The target is a glutamine amidotransferase domain-containing protein from Bacteroidota.

Target sequence: MWLLIDNYDSFSHILLDYLQQINANTVCIQNDALSLTEIINMAPKRIILSPGPKTPEQAGITMEVIRHFHDKVPILGVCLGHQAIARFLGAKVLRSPYPVHGKTSIIKHTGSGIFKGMEQNFKVMRYHSLRVEDYEETGMVPWAMASDDQSLMAFGHQHYPLTGIQFHPESILTENGLALLKAWNTYFKNE

Starting nanobody, numbered sequentially along the chain: QVQLVESGGGLVQTGGSLRLSCAASGRTLDLYDMGWFRQAPGKEREFVSSISRSGRYTFYANSVKGRFTISRDNAKNTVYLQMNSLKAEDTAVYYCAAREEPRGDVKKPEAYDYWGQGTQVTVSS

Backbone model:
């Protein structure tokens, strides 16, 4: 069973549909619906953290879930979820000088991690005013950067099964969105 | 405050094996990620291996991968380093280290808050 924690994102149903195409046993709860103990008792095999408003610290149970599960199951963070994982790891989450209000960027990636075998220079949809900075001493491994403003767009971790994606793979304007989610599944297939 | 005491060091021949233990007291080890570091004379303290607090995830320096195995037994409040196929280059003082906050690079000594006194491993021909 995979668990999607919905941070009250307007498009969580689309992300859920994508995840269910990969694992039909994917369930969704809002970030204030259950206690940590109740989530532990569900015994999720993977956790996905949705986009959402506000900051990581204001995203309900999200930070507690990361703290408990970070070394137990694969966790994928999308947009706000990406920022929450980065914040947990000790990176800074700061207001961007150039907030992005629903536009695409071209990304360049390392060809590592979930990007293995992926084409370069594809379009991704962005909806965020915060960005991750100061991540060099966190064990985070940068996988993708936005070509226009050099924002971190995706990361893995050298030790923990943590993955972040700042852009929206569920958007129709994101190229390869479902393929990236499938690659995340394959990357941790023995977890 | 957790206190760490290493044991199991000694003199061993090339190709031999040793098992190091790191016994913890004061707090339970399930609160900590654990690491092993080593320091040879005239060299910087270098990363050997780490294990997450659940025991599920491990990491090894390339120089020891395939030869050393880190493990933990939280019921005994102890971390182990099984060292096989020992080489002269493995001669060093070995230190056990613990961190409560899973921040920072596990390969860096600065990521760890608590350290043992060390145990000497000497590999002779």
């Amino acid at each position: 069973m995979w668990l999607l924690i919905d941070n009250y994102d307007s498009f969580s149903h689309i992300l859920l549909d994508y995840l269910q195409q990969i694992n039909a046993n994917t369930v969704c709860i809002q970030n204030d619906a259950l206690s940590l103990t109740e989530i532990i008792n569900m015994a999720p095999k993977r956790i996905i953290l949705s986009p959402g408003p506000k900051t990581p610290e204001q995203a309900g149970i999200t930070m507690e879930v990361i703290r408990h599960f970070h070394d137990k199951v694969p966790i994928l963070g999308v947009c706000l979820g990406h920022q929450a994982i980065a914040r947990f790891l000790g990176a800074k989450v700061l207001r961007s000088p150039y907030p992005v209000h629903g536009k695409t960027s071209i990304i360049k990636h390392t060809g590592s991690g979930i990007f293995k075998g992926m084409e370069q220079n594809f379009k991704v949809m962005r909806y965020h005013s915060l960005r991750v900075e100061d991540y060099e001493e966190t064990g985070m491994v940068p996988w993708a950067m936005a070509s226009d403003d050099q924002s971190l767009m995706a990361f893995g971790h050298q030790h923990y099964p943590l993955t972040g994606i700042q852009f929206h793979p569920e958007s129709i304007l994101t190229e390869n969105g479902l393929a990236l989610l499938k690659a995340w599944n394959t990357y941790f297939k023995n977890e | 405050q957790v206190q760490l005491v290493e044991s199991g060091g000694g003199l061993v021949q090339t190709g031999g094996s040793l098992r190091l233990s790191c016994a913890a007291s004061g707090r339970t080890l399930d609160l900590y990620d654990m690491g092993w570091f080593r320091q040879a004379p005239g060299k910087e303290r270098e990363f050997v291996s780490s294990i997450s607090r659940s025991g599920r995830y491990t990491f090894y320096a390339n120089s020891v991968k395939g030869r050393f195995t880190i493990s933990r037994d939280n019921a005994k409040n102890t971390v182990y380093l099984q060292m096989n196929s020992l080489k002269a280059e493995d001669t060093a003082v070995y230190y056990c280290a613990a961190r409560e906050e899973p921040r920072g690079d596990v390969k860096k000594p600065e990521a760890y808050d608590y350290w043992g006194q060390g145990t000497q491993v000497t590999v002779s021909s």

All structures and binding effects described here come from computed models of the complex, not from measurement.

## Design 1: Y57I/T58L/R103W

Y57I/T58L/R103W, which places hydrophobic side chains in CDR2 and CDR3, is predicted to destabilize the complex. Neither this variant nor its parent, the starting nanobody, can be placed reliably on the target, so contacts offer no explanation. The parent is kept.

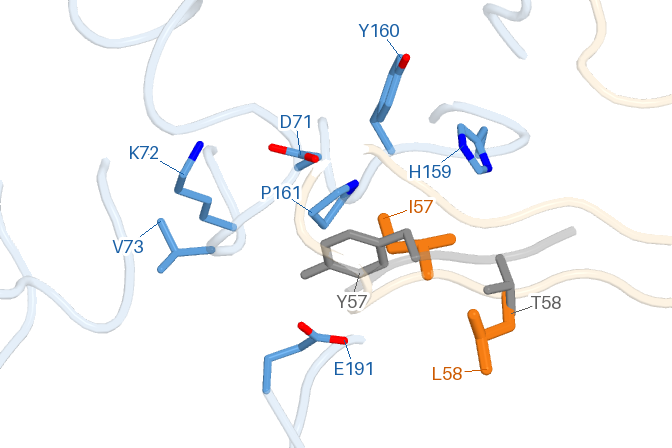
Y57I and T58L near target Asp71, Pro161 and Glu191, with old side chains in gray, new ones in orange and target residues in blue. Only one of the repeated predictions is pictured each time, with dashes for its possible hydrogen bonds; the text counts only contacts that most of the models share.

## Design 2: S54P/Y57F/R99W

The changes S54P/Y57F/R99W are also predicted to destabilize the complex. They remove hydroxyl groups from CDR2 and a positive charge from CDR3, but with the binding mode still uncertain, the cause cannot be traced. They are discarded.

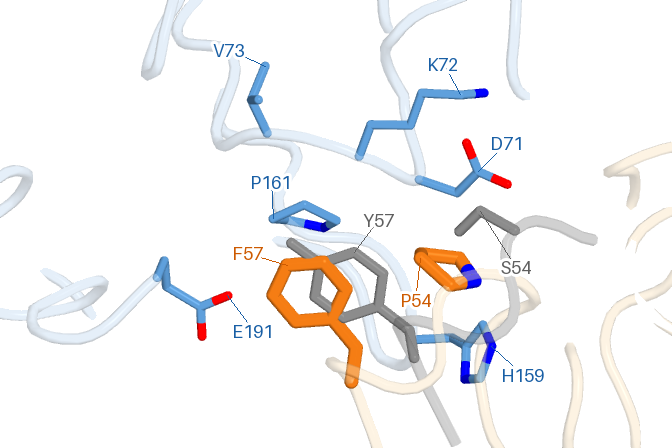
Y57F and S54P with target Asp71, Lys72 and Glu191.

## Design 3: F59W

A single change in CDR2, F59W, is predicted to stabilize the complex greatly. The nanobody now adopts a well-defined position, with Trp59 resting against His159 and Tyr160 in a target loop. Indole offers a broader face than the phenyl ring it replaces, and probably covers these aromatic side chains well enough to anchor the binder. This design becomes the parent.

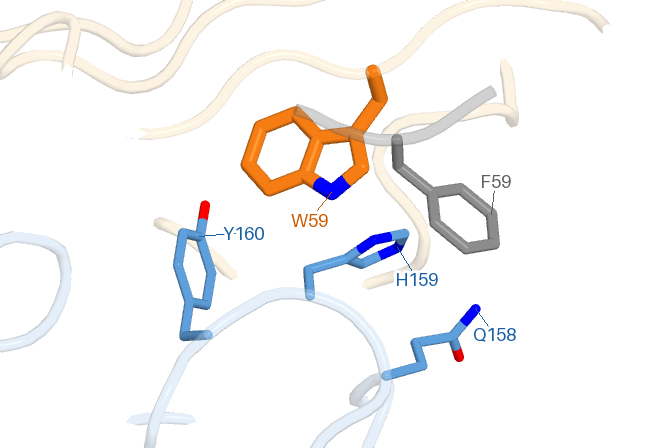
F59W beside target Gln158, His159 and Tyr160.

## Design 4: Y57R/K108R

With Y57R/K108R, the model predicts a more stable complex. In CDR2, Tyr57 lies against target Asp71, Pro161 and Glu191, hydrogen bonding to the last. Arg57 still meets Asp71 and Pro161, but forms a salt bridge with Glu191 and a hydrogen bond to the Asp71 backbone. A long, positive side chain seems well suited to this acidic patch.

Nearby, binder Arg53 and Ser54 each give up a hydrogen bond with target Asp71, while binder Asp33 no longer sits close to that like charge. Position 108 in CDR3 has no persistent contact before or after, so Arg57 is the likelier contributor, although it is not tested alone. Both changes carry forward.

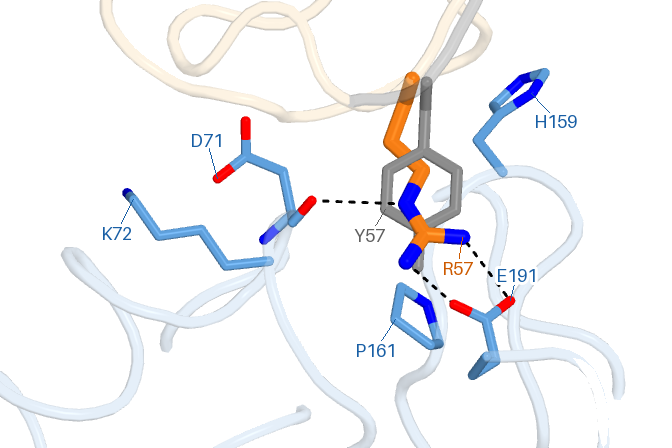
Y57R among target Asp71, Pro161 and Glu191.

## Design 5: D33V/G55F/R103N

D33V/G55F/R103N is predicted to destabilize the complex severely, and the binding mode becomes uncertain. In the parent, Asp33 of CDR1 hydrogen bonds to target Tyr160, and Gly55 grazes target Asp71. Binder Arg103 lies along target Leu89 and Gly90 and bonds to the Phe88 backbone, despite the like charge of Arg87 nearby. Valine cannot supply a side-chain hydrogen bond, phenylalanine adds bulk, and asparagine lacks arginine's reach. Any could be responsible, and none is kept.

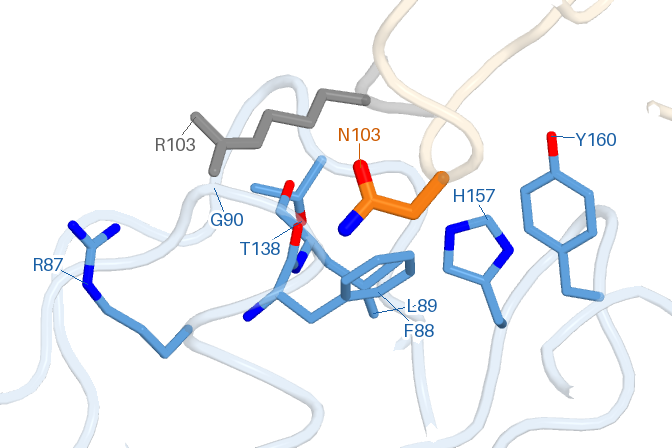
R103N, overlaid on the parent's pose, with target Arg87, Phe88, Leu89 and Gly90.

## Design 6: D33V/S54E

A large destabilization is also predicted for D33V/S54E, which has no dependable placement. The parent's Ser54 hydrogen bonds to target Asp71 through both backbone and side chain, and touches Lys72. Glutamate would bring a negative charge to that aspartate, while Val33 again forfeits the bond to target Tyr160. The recurrence of D33V casts suspicion on it without isolating its effect. The parent stands.

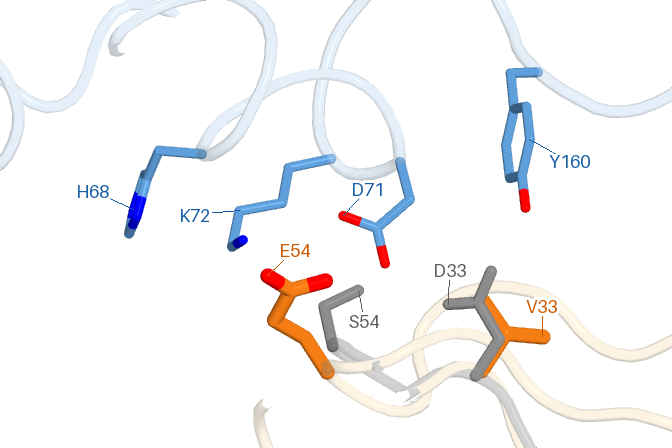
S54E and D33V, overlaid on the parent's pose, with target Asp71, Lys72 and Tyr160.

## Design 7: G55D

On its own, G55D is predicted to destabilize the complex. Gly55 in CDR2 only brushes target Asp71, and Asp55 finds no lasting partner. Binder Asp33 also moves close to Asp71 again. Charge repulsion or the loss of glycine's backbone freedom may account for the result, and glycine is retained.

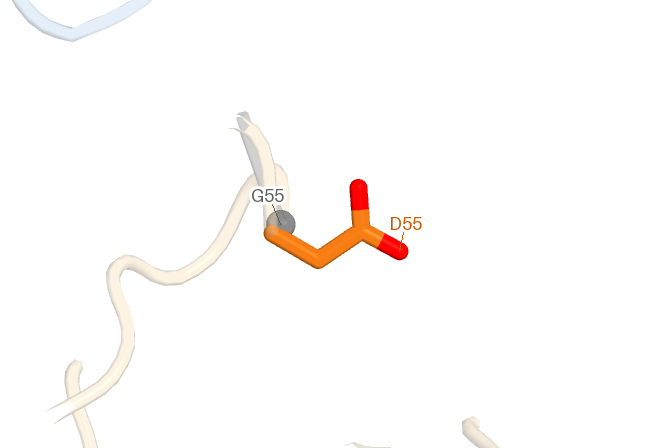
G55D, with no target residue near enough to be drawn.

## Design 8: R56S/R57E/P102S

R56S/R57E/P102S is predicted to leave the complex far less stable, with no clear binding mode. Glu57 reverses the charge that pairs with target Glu191, and Ser56 shortens a side chain that lies against target Lys72. Ser102 replaces a CDR3 proline nestled among target His70, Phe88 and Tyr160, where a rigid, nonpolar ring fits naturally. Each is a plausible cost, and all are dropped.

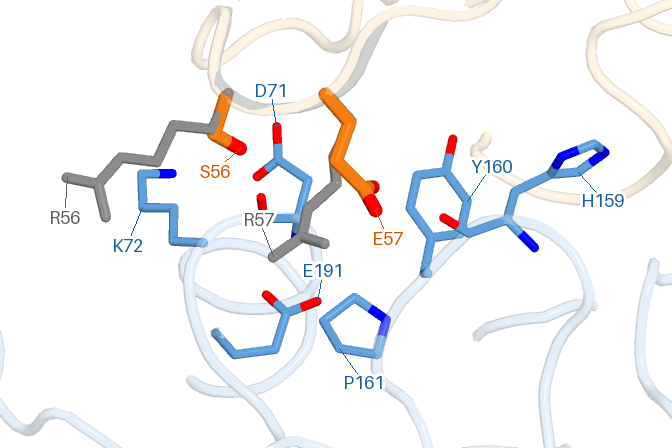
R57E and R56S, overlaid on the parent's pose, with target Asp71, Lys72 and Glu191.

## Design 9: E101I

The model predicts that E101I, in CDR3, destabilizes the complex. Glu101 forms a salt bridge with Arg67 on a target helix, whereas isoleucine makes only glancing contact with target Phe88 and Leu89. Its neighbors lose contacts too: Pro102 with target His70, and Arg103 with target Leu89 and the Phe88 backbone. The salt bridge apparently helps seat this stretch of the loop, and Glu101 stays.

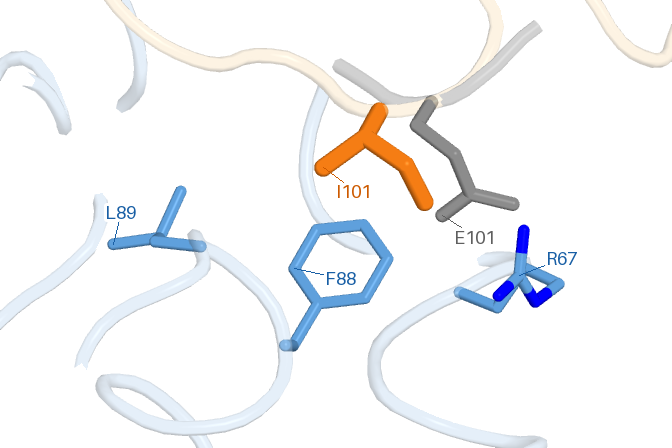
E101I with target Arg67, Phe88 and Leu89.

## Design 10: L31D/R56L/D105S

Together, L31D/R56L/D105S are predicted to stabilize the complex. Position 31 in CDR1 has no regular contact with either side chain. Leu56 preserves the contact with target Lys72 while removing a positive charge beside it, which may ease repulsion. In CDR3, Asp105 hydrogen bonds to target Gln158 and His159, whereas Ser105 keeps only the His159 bond.

Binder Gly104 gains a backbone-to-backbone hydrogen bond with target Thr138, as Arg103 loses its bond to the Phe88 backbone. The smaller serine may let the loop settle differently, but credit cannot be assigned to one change. This design is the new parent.

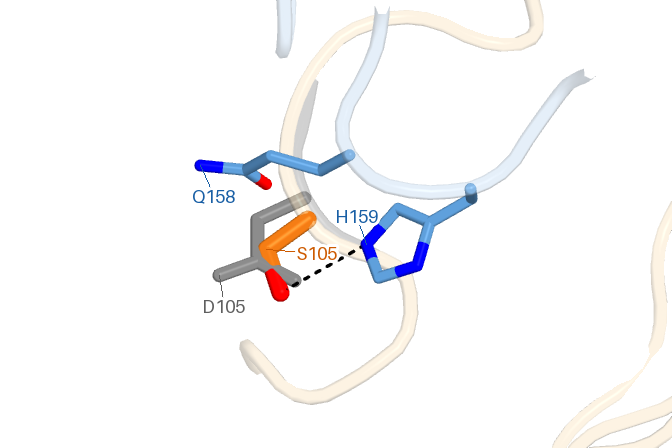
D105S beside target Gln158 and His159.

## Design 11: D30S/V106P

For D30S/V106P, the prediction is a less stable complex. Position 30 in CDR1 lacks a consistent partner either way. In CDR3, Val106 lies against target His159 and hydrogen bonds to it through the backbone. Proline keeps the packing but, lacking an amide hydrogen, cannot act as a backbone donor. That bond disappears, along with the one from binder Gly104 to target Thr138, making proline the likelier cause. Neither change is adopted.

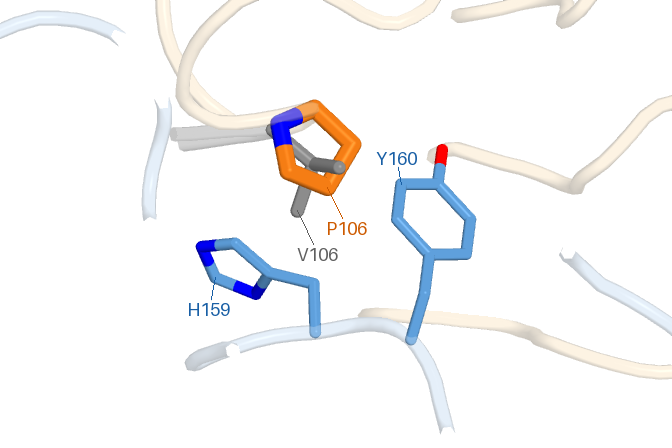
V106P with target His159 and Tyr160.

## Design 12: S52N/L56R/R57F

S52N/L56R/R57F, all in CDR2, is predicted to destabilize the complex sharply and leaves its geometry unresolved. The parent's Ser52 fits against target Asp71 and hydrogen bonds to it, so asparagine may be too large. Arg56 returns a positive charge beside target Lys72, and Phe57 cannot pair with target Glu191. Arg56 occurs in earlier well-defined complexes, which points toward the other changes. The parent is unchanged.

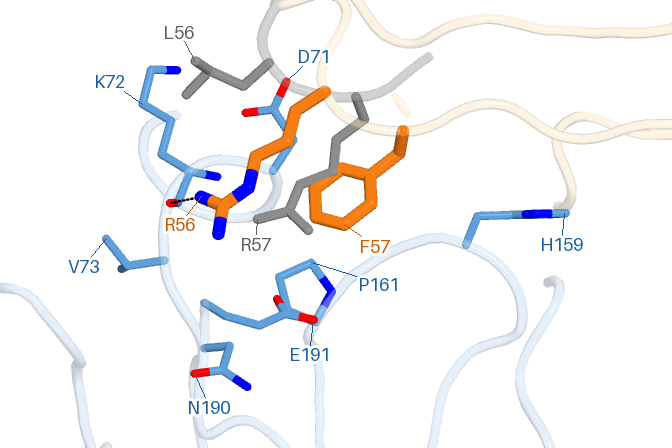
R57F and L56R with target Asp71, Lys72, Pro161 and Glu191.

## Design 13: R108T

R108T is predicted to leave the stability of the complex essentially unchanged. In the current parent, Arg108 forms a salt bridge with target Glu137, which threonine does not reach. Meanwhile, the backbone of binder Arg53 gains a hydrogen bond to target Asp71. Either the salt bridge contributes little or the new bond offsets its loss. Arg108 remains.

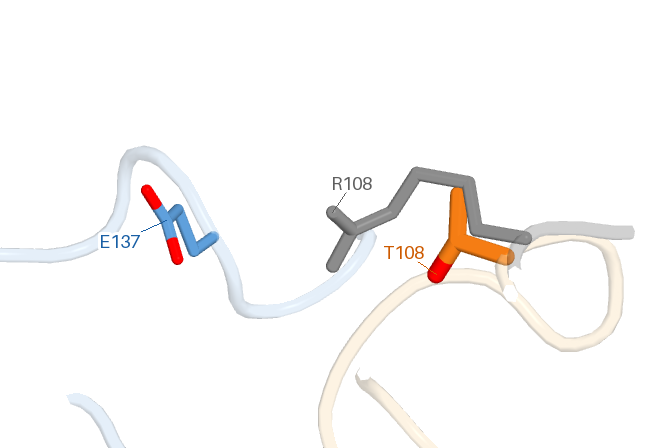
R108T and target Glu137.

## Design 14: D33E

Although chemically conservative, D33E is predicted to destabilize the complex greatly. Glu33 still hydrogen bonds to target Tyr160, but binder Arg53 loses contact with target His70, and binder Gly104 loses its bond to Thr138. A new backbone bond from Arg53 to target Asp71 evidently does not compensate. The extra methylene may push the surrounding loops out of register, so length appears to matter as well as charge. Asp33 is kept.

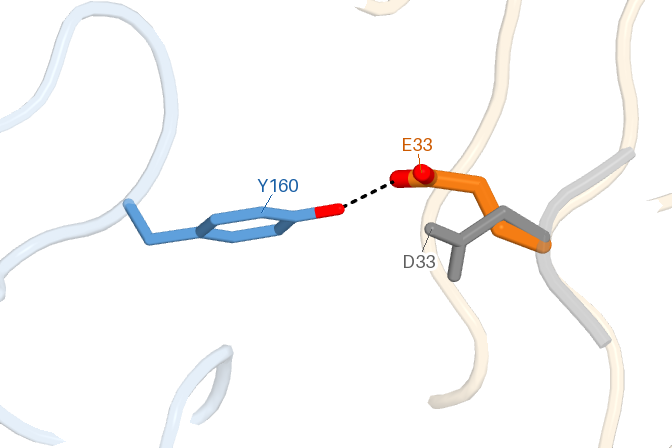
D33E and target Tyr160.

## Design 15: R57I

R57I alone brings a large predicted destabilization. Isoleucine still touches target Asp71 but loses the bond to its backbone, the contact with Pro161 and the salt bridge with Glu191. As with D33E, binder Arg53 gains a backbone bond to Asp71 and binder Gly104 releases Thr138. This single change supports the inference that position 57 benefits from reach and polar bonding, and arginine stays.

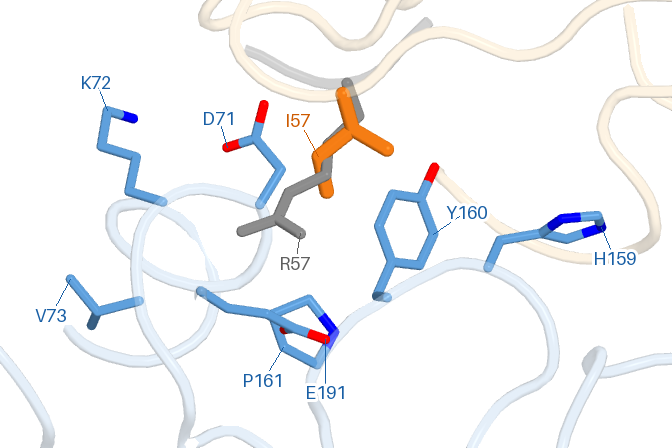
R57I among target Asp71, Pro161 and Glu191.

## Design 16: R53K/S54D/G104I

The combination R53K/S54D/G104I is predicted to destabilize the complex heavily, and no reliable placement emerges. The parent's Arg53 rests on target His70, near the like-charged Arg67; lysine keeps the charge but lacks the flat guanidinium group. Asp54 would confront target Asp71 with another carboxylate. Gly104 bonds to the backbones of target Glu137 and Thr138, a close approach that a branched side chain may obstruct. These effects cannot be separated, and the parent is retained.

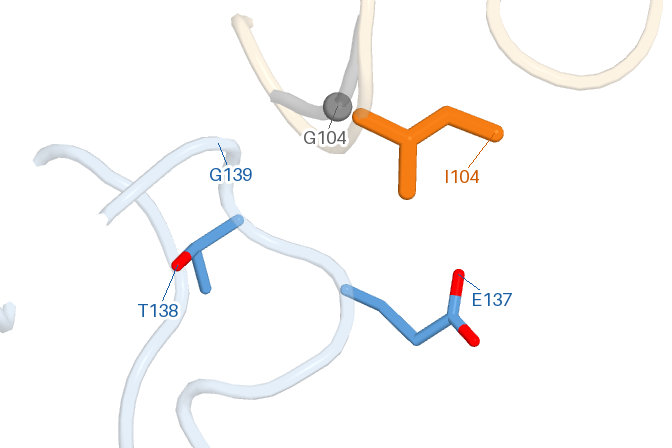
G104I, overlaid on the parent's pose, with target Glu137, Thr138 and Gly139.

## Design 17: S52H/S54Q/L56E

S52H/S54Q/L56E likewise gives a much less stable predicted complex of uncertain geometry. Both serines hydrogen bond to target Asp71 in the parent, and their larger replacements may crowd it even though they remain polar. Glu56 could in principle pair with target Lys72, where Leu56 lies, but any such benefit is insufficient here. The changes are set aside.

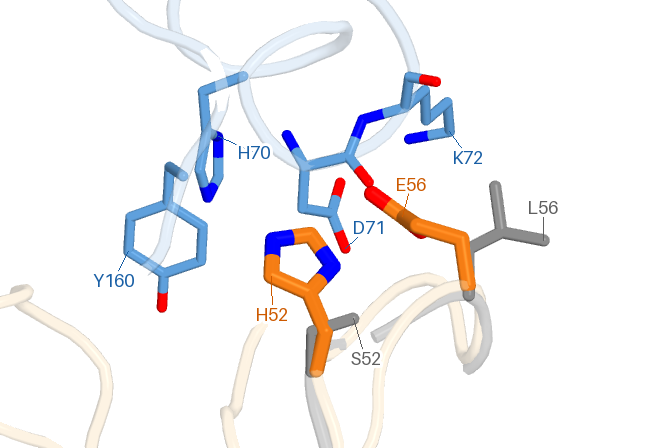
S52H and L56E, overlaid on the parent's pose, with target His70, Asp71 and Lys72.

## Design 18: R99Y/R108N

R99Y/R108N, in CDR3, is predicted to destabilize the complex substantially. Tyr99 preserves the hydrogen bond that Arg99 makes to target Tyr160, while Asn108 trades the salt bridge with target Glu137 for a faint contact. Binder Pro102 withdraws from target His70 and Tyr160, and binder Arg103 from Leu89. Since R108T is tolerated, the stiff tyrosine ring is the likelier source of the disturbance, though it is not tested separately. The parent is kept.

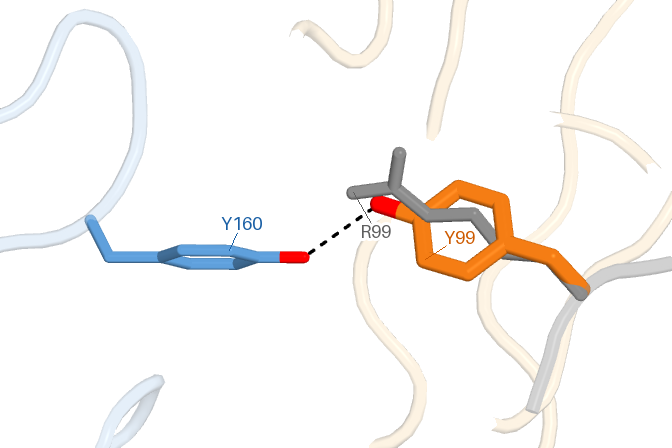
R99Y and target Tyr160.

## What the predictions favor

The best design overall is design 10, which carries L31D/R56L/Y57R/F59W/D105S/K108R. It has a confidently modelled interface and is predicted to form a far more stable complex than the starting nanobody.

Final sequence: QVQLVESGGGLVQTGGSLRLSCAASGRTLDDYDMGWFRQAPGKEREFVSSISRSGLRTWYANSVKGRFTISRDNAKNTVYLQMNSLKAEDTAVYYCAAREEPRGSVKRPEAYDYWGQGTQVTVSS

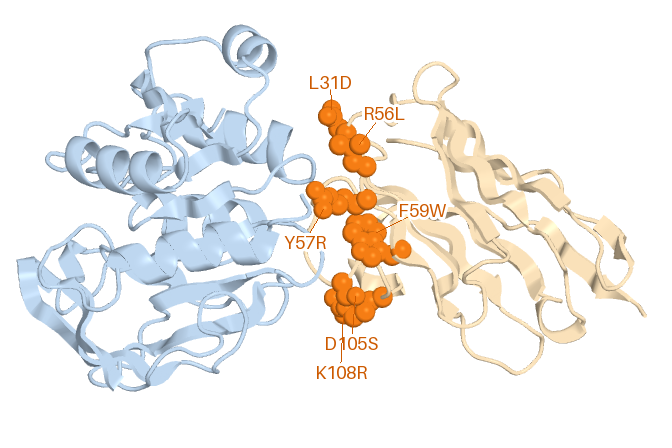
The final complex, with the target in pale blue, the binder in pale orange and side chains that differ from the start as orange spheres.

The predictions favor a broad aromatic side chain, Trp59, against target His159 and Tyr160, and a long positive one, Arg57, reaching target Asp71 and Glu191. They also favor the short acid Asp33 at target Tyr160 and Glu101 opposite target Arg67. Single changes support each of these choices, as they do glycine at position 55.

Evidence from combined changes suggests keeping the small hydroxyl-bearing Ser52 and Ser54 at target Asp71, with Leu56 beside Lys72. In CDR3, it favors Arg99 at target Tyr160, Pro102 among the target's aromatic rings, Gly104 against the backbone of target Glu137 and Thr138, and Ser105 and Val106 bonding to target His159. Position 108 appears more forgiving.

The models argue against added acids or bulk around target Asp71, proline at binder position 106, hydrophobic replacements for the salt bridges at 57 and 101, and even a slightly longer acid at position 33.